The target is ferrous iron transport protein A from Eubacteriales.

Target sequence: MNKIMLNDLELGKSCYIRKIFLEENIKRRLQELGFIDGSLVKCVLKSPLNEPVAYFVKGTMIALREDVTKNILVERV

Starting minibinder sequence: MKKLKILNDYFWAKAAKLEDGRYAILVDFKDNVPVSDQLRIMEKLSKRFGVEFTDDMKPGAYIVMVENKEKAEEFLDLLEEEVEKLFQ

This is the structural model for those sequences.
């Protein structure tokens, strides 16, 4: 149960990116922001409606919604 | 006045401390605030604080990083003031 989708990562927890199941344009954008295999990502803030969620990656923050995060395979730290 | 979380009819915003001591602020505007007003307000406040914001993937969500808690509290106070002006 160490592998989950990113939208299931709990507030304050970290994970390693494993694979992105999204179309090429979105995938490339995420990879440019640091969502590449082995990258460490932390769930920092969640909206009351559980999206958007702010993630810390490679020294910066990105907000993502569930239609993206449900398609990113990660491994819990 | 000194708050790190706001929820009202126009937006939700919350600040959280990062491991390096900076504060990240997530701002999520509701659909009743036009995107042009969202951008104008976020640009005005970011300029005042000498920072940049991201408006990732989807309109209505923005992230700003500020250097400390006091700046995060001030940002949120001013954000609330600017949004209230839209509807007076």

All structures and binding changes described here are computed predictions, not laboratory measurements.

## Variant 1: E19R

Here's what E19R does to this binder: it lowers predicted affinity. In the starting design, our first reference, E19 sits in a binder loop and forms a salt bridge with target K42. Arginine puts a positive charge beside that lysine, probably turning attraction into repulsion.

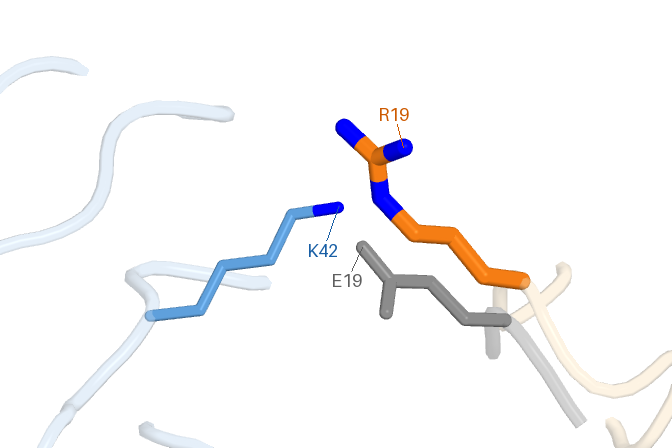
E19R beside target K42, with the old side chain in gray, the new one in orange and the target residue in blue. These views use one predicted model apiece and draw its polar contacts as dashes; a bond that most other predictions lack is treated as absent in the text.

## Variant 2: E19T

Here's the takeaway for E19T: predicted binding deteriorates. Threonine is short and neutral, and it hardly reaches target K42. No like charges meet this time, which suggests that losing the salt bridge is costly in itself.

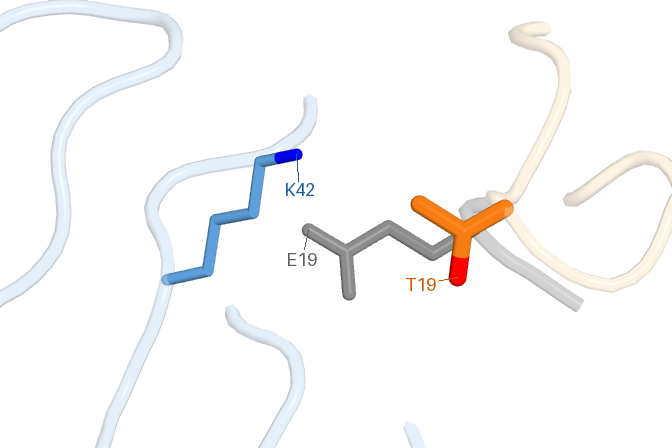
E19T, shown with target K42.

## Variant 3: A24E

Were the binder to take on A24E, the expected result would be a large loss of binding. A24, on the binder's third strand, rests its methyl group against target M61. The glutamate variant has no reliable bound structure, but a larger, charged group plausibly fits poorly against this nonpolar side chain.

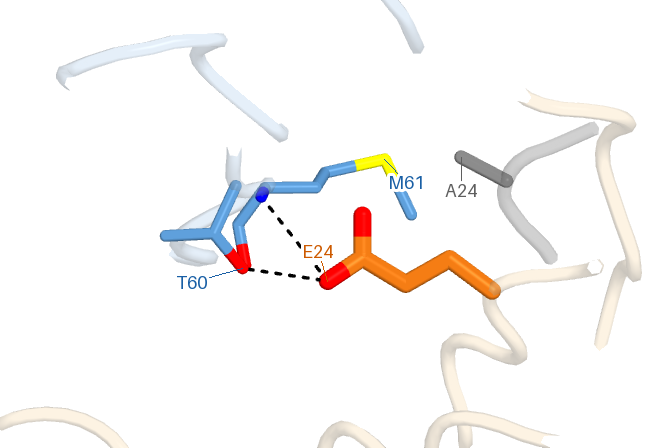
A24E, shown with target T60 and M61.

## Variant 4: A24Q

Predicted binding to the target, given A24Q, drops sharply. The binder again cannot be placed with confidence. Glutamine is about the size of glutamate but uncharged, so the simplest reading of both variants is that there is too little room beside target M61.

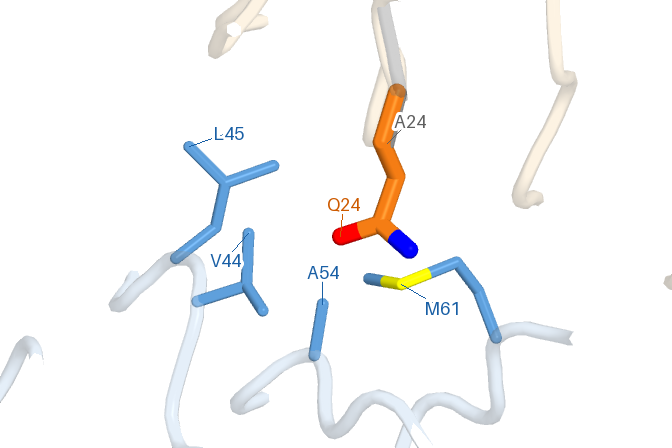
A24Q laid onto the reference's pose, with target V44, L45, A54 and M61.

## Variant 5: L26V

What L26V does to this binder is greatly lower its computed affinity. L26, also on the third strand, nestles against target L45 and P52. Valine is still hydrophobic, but it is shorter and branches closer to the backbone. It may fail to fill the same space, though the modelled complex is too uncertain to show this.

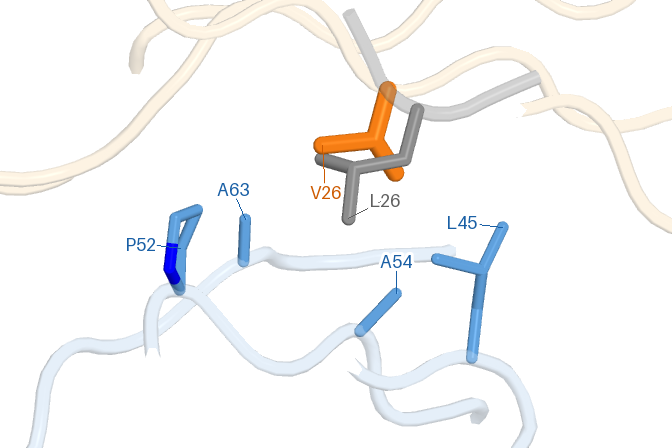
L26V amid target L45, P52, A54 and A63.

## Variant 6: E19Y/T54F

The takeaway for E19Y/T54F is that modelled binding deteriorates severely. Tyrosine removes the charge that pairs with target K42, while phenylalanine adds a bulky ring at a binder loop position that only grazes target M61. No dependable pose emerges, and the loss cannot be divided between the two substitutions.

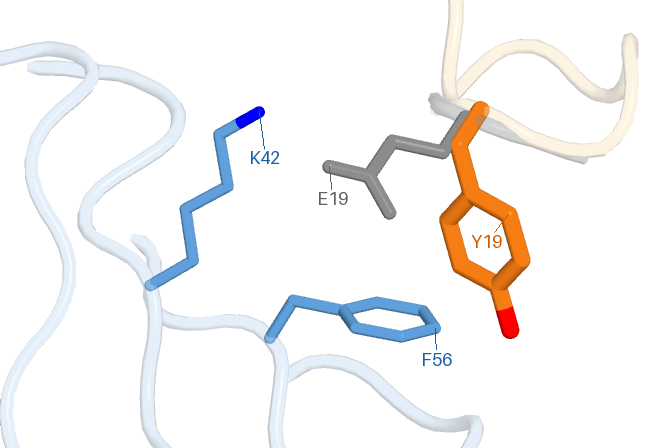
E19Y, shown with target K42 and F56.

## Variant 7: E19A/L26K

Were the binder to adopt E19A/L26K, the prediction would be a heavy loss of binding. Alanine cannot form the salt bridge to target K42, and lysine brings a charge to the nonpolar patch at target L45 and P52. Burying an unpaired charge is usually expensive, but with two changes and no trustworthy structure, that explanation is tentative.

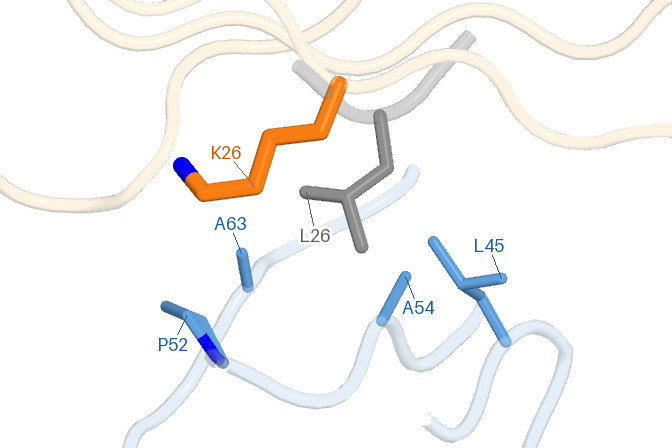
L26K amid target L45, P52, A54 and A63.

## Variant 8: L26I

Given L26I, computed binding drops steeply. Isoleucine has the same atoms as leucine, differently branched, yet the binder no longer docks convincingly. Together with L26V, this suggests that the surface at target L45 and P52 selects for shape as well as hydrophobicity.

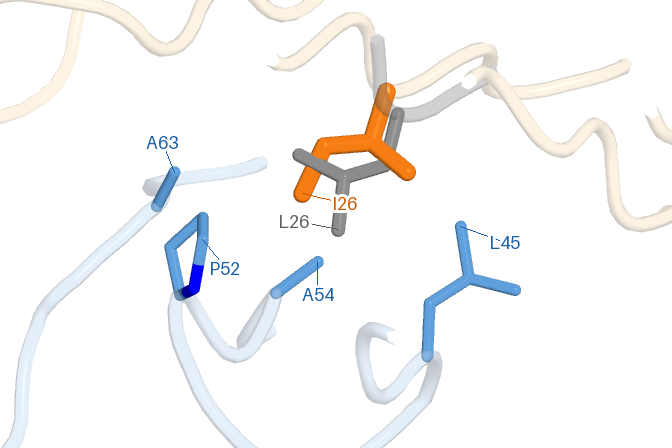
L26I amid target L45, P52, A54 and A63.

## Variant 9: K58N

Here's what K58N does: it leaves predicted affinity about the same. Binder loop residue K58 lies against target R65, bringing two positive charges together. Asparagine keeps that contact without the charge and hydrogen bonds to the backbone of target A63, while the backbone of binder P59 gains a hydrogen bond to target R65. The contacts do not explain why these apparent gains bring no benefit. The starting design remains the reference.

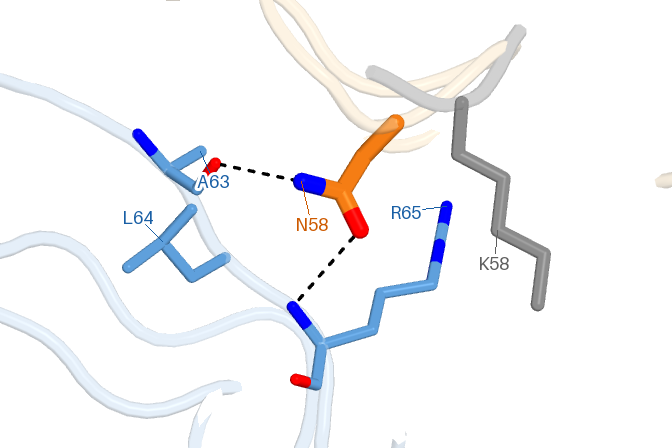
K58N, shown with target A63, L64 and R65.

## Variant 10: I63T

Here's the takeaway for I63T: predicted binding improves greatly. On the binder's fourth strand, I63 touches target A54, M61, I62 and A63. Threonine keeps the contacts with target M61 and A63 and adds a hydrogen bond to the backbone of that methionine. Binder L26 now reaches target A54.

A polar group can suit a nonpolar patch when it finds a hydrogen bonding partner, and the smaller side chain may also let its neighbors settle closer. I63T is carried forward, making this variant the reference.

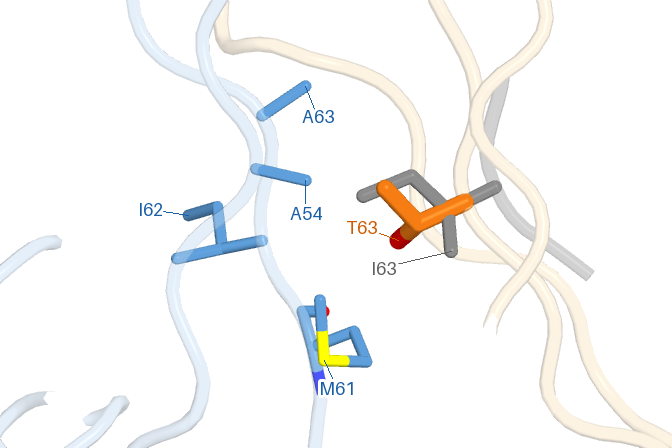
I63T, shown with target A54, M61, I62 and A63.

## Variant 11: K14I/K58Q

Were the new reference to take on K14I/K58Q, a large loss of binding would be expected. On the binder's second strand, isoleucine touches target L45 just as K14 does. Binder K58 forms a salt bridge with target D67 in this reference, and glutamine trades it for contacts with target L64 and R65.

The effects spread. Binder D56 and M57 reach target L33, and the backbone of binder P59 hydrogen bonds to target R65, but binder W12, L18 and L26 lose target K46, F56 and A54, respectively. This variant alone cannot tell us which substitution is responsible.

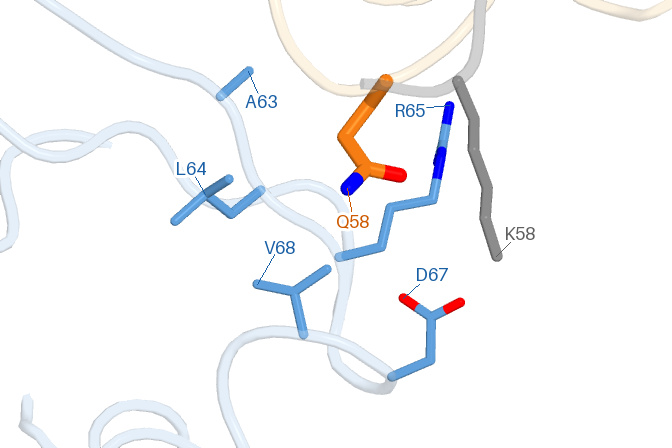
K58Q, shown with target A63, L64, R65, D67 and V68.

## Variant 12: R22K/T54V

Modelled binding, given R22K/T54V, drops. R22, on the binder's third strand, only brushes target F56 and G59, and lysine makes no consistent contact. In this reference, binder T54 hydrogen bonds to the backbone of target M61 and leans on target I62. Valine has a similar shape but no hydroxyl, and it merely skims that strand. The missing hydrogen bond may contribute, although neither substitution is tested alone.

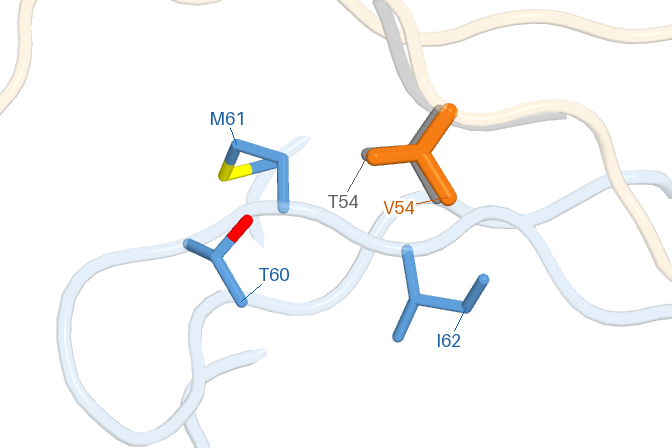
T54V beside target T60, M61 and I62.

## Variant 13: L26Y/D56E

Here's what L26Y/D56E does to this binder: it sharply lowers expected affinity. Binder L26 fits against target L45, P52 and A54, while binder loop residue D56 touches target A63 and pairs with target R65. Tyrosine may crowd the first site, and the longer glutamate may misplace the charge at the second. The variant's pose is too uncertain to separate these possibilities.

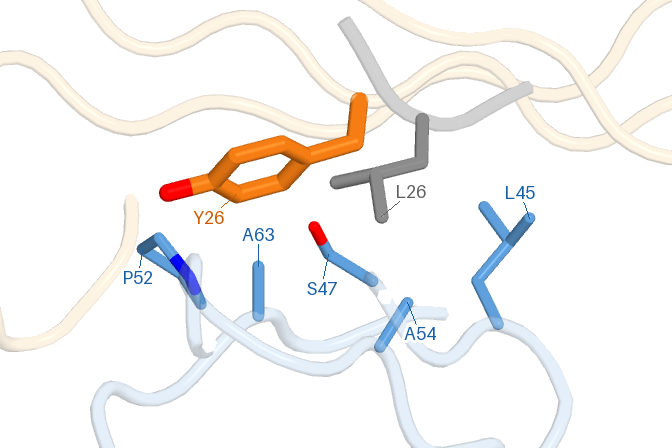
L26Y amid target L45, S47, P52, A54 and A63.

## Variant 14: M57E

The takeaway for M57E is that computed binding deteriorates. From its loop, binder M57 lies against I26, R29 and L30 on a target helix. Glutamate might seem a natural partner for that arginine, but it leaves all three residues and touches target V68 instead. This patch appears to prefer a flexible, nonpolar side chain.

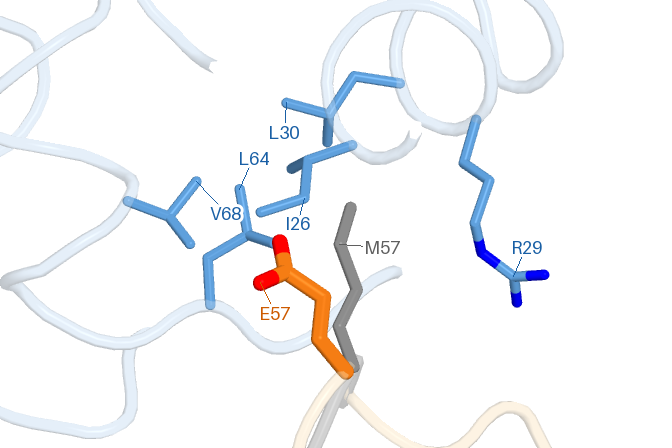
M57E, shown with target I26, R29, L30, L64 and V68.

## Variant 15: T63M

Were the binder to take on T63M, the predicted result would be a major loss of binding. Methionine touches the same target residues as the original isoleucine, but cannot make threonine's hydrogen bond to the backbone of target M61. Binder L18, L26 and M65 also lose target F56, A54 and T60, respectively. Both larger, nonpolar residues fare much worse than threonine, pointing to its compact size, its hydroxyl or both.

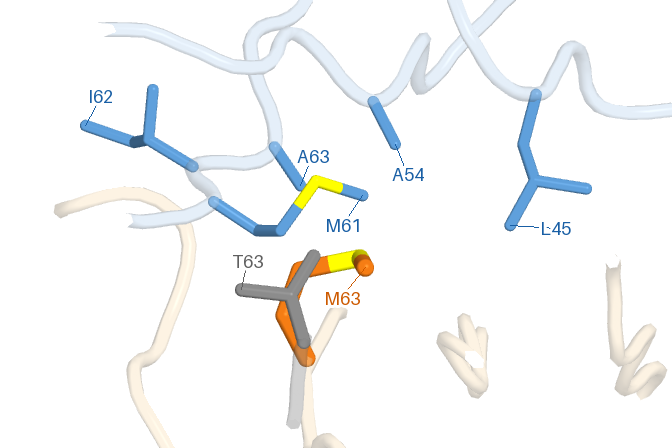
T63M, shown with target L45, A54, M61, I62 and A63.

## Variant 16: E19T on the I63T background

Given E19T, the current reference's predicted binding drops. As in the starting design, the salt bridge to target K42 gives way to a glancing contact. Seeing the same result in two backgrounds strengthens the case for a negative charge here.

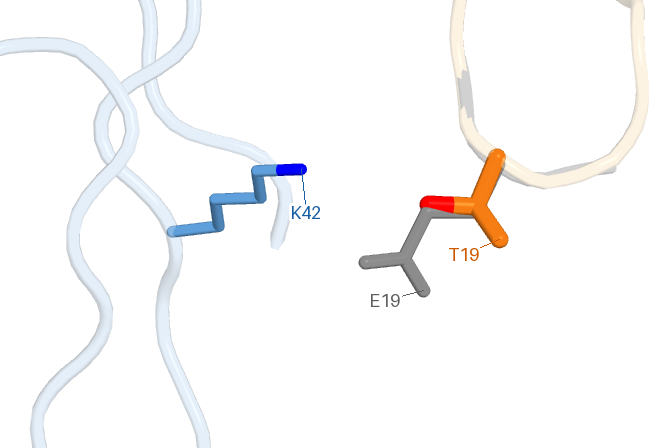
E19T beside target K42.

## Variant 17: M57G

What M57G does to this binder is lower its modelled affinity. With no side chain, glycine gives up target I26 and L30 and scarcely meets target R29. It may also loosen the loop, but lost packing against the helix is the explanation that fits both this variant and M57E.

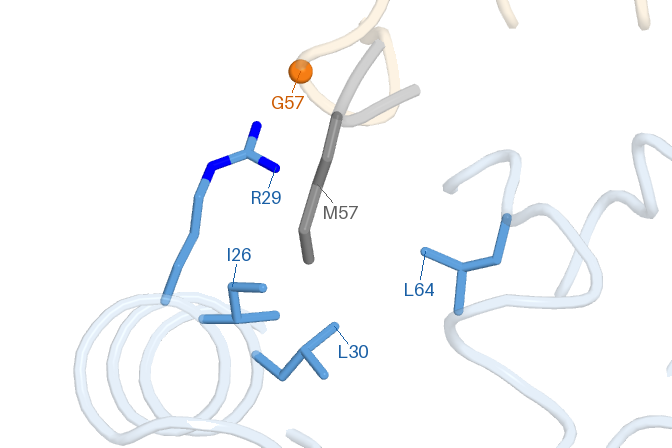
M57G, shown with target I26, R29, L30 and L64.

## Variant 18: K14L

Here's the takeaway for K14L: predicted binding deteriorates badly. Leucine still touches target L45, though binder L26 loses target A54, as it does with K14I/K58Q. So small a change in contacts does not readily explain so large an effect. It does show that replacing binder K14 can be costly even with binder K58 intact.

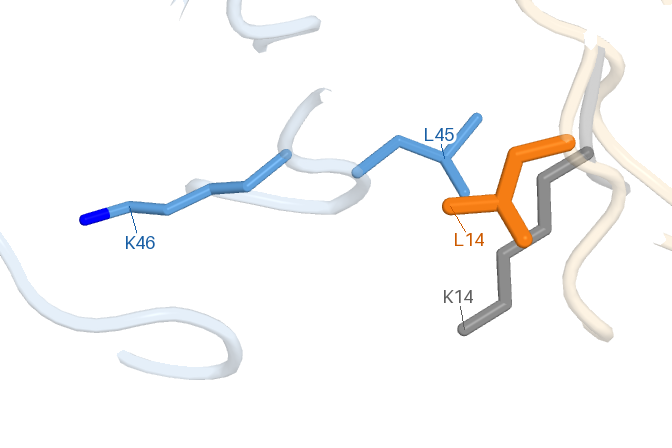
K14L beside target L45 and K46.

## Variant 19: A24G/P59G

Were the binder to take on A24G/P59G, the expected result would be an improvement in binding. Without alanine's methyl group, binder G24 only grazes target L45 and M61, and binder L18 now reaches that methionine. Binder R22 gains a hydrogen bond to the backbone of target G59, while binder T54 loses its bond to the backbone of target M61. Binder loop position 59 has little contact with target R65 as either proline or glycine.

Extra room at position 24 would fit the results for A24E and A24Q, but a more flexible loop could also help, so the credit belongs to the pair. Both substitutions are carried forward.

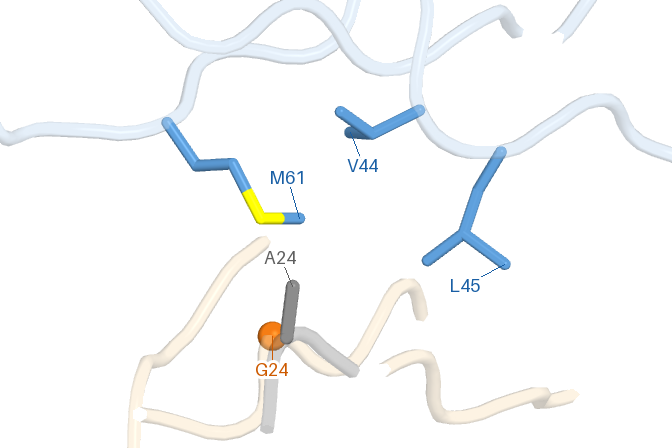
A24G, shown with target V44, L45 and M61.

## The resulting design

The best design overall is A24G/P59G/I63T. Its interface is modelled with confidence, and it is predicted to bind far better than the starting design.

Final sequence: MKKLKILNDYFWAKAAKLEDGRYGILVDFKDNVPVSDQLRIMEKLSKRFGVEFTDDMKGGAYTVMVENKEKAEEFLDLLEEEVEKLFQ

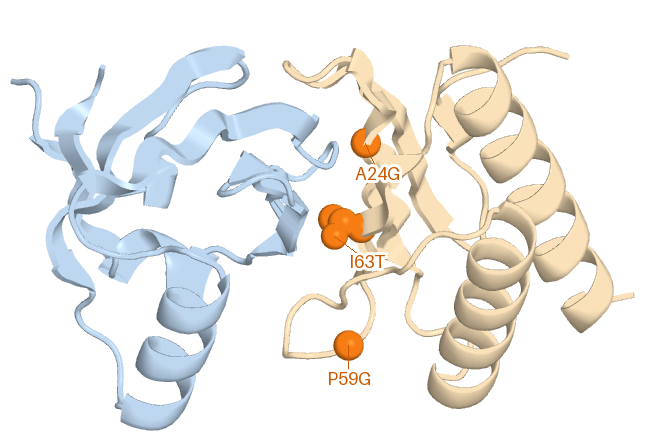
The whole final complex, with the target in pale blue, the binder in pale orange and the side chains that differ from the start as orange spheres.

## What this target wants

The predictions favor binder strands that fit closely against the nonpolar surface around target L45, A54 and M61. At binder position 63 they favor threonine, which is compact and can hydrogen bond to the target's backbone. Position 26 calls for leucine, with even valine and isoleucine faring poorly. Position 24 should stay very small: alanine, or glycine together with glycine at binder position 59.

Around this core, the predictions favor keeping the binder's lysine at 14, methionine at 57 and glutamate at 19. In the final model, that glutamate rests on target F56 instead of pairing with target K42, so its role may depend on the pose. Binder D28 and D56 form salt bridges with target R65, binder D55 with target R29, and binder K58 with target D67. Binder W12, A16, L18, A61 and M65 supply further packing, though no variant tests them. Binder R22 and T54 also touch the target and are best kept, given the result of changing them together.

The changes to avoid in the binder, according to these predictions, are added bulk at 24 or 63, a different shape at 26, a branched hydrophobic residue at 14, removal of the negative charge at 19, and loss of the nonpolar side chain at 57.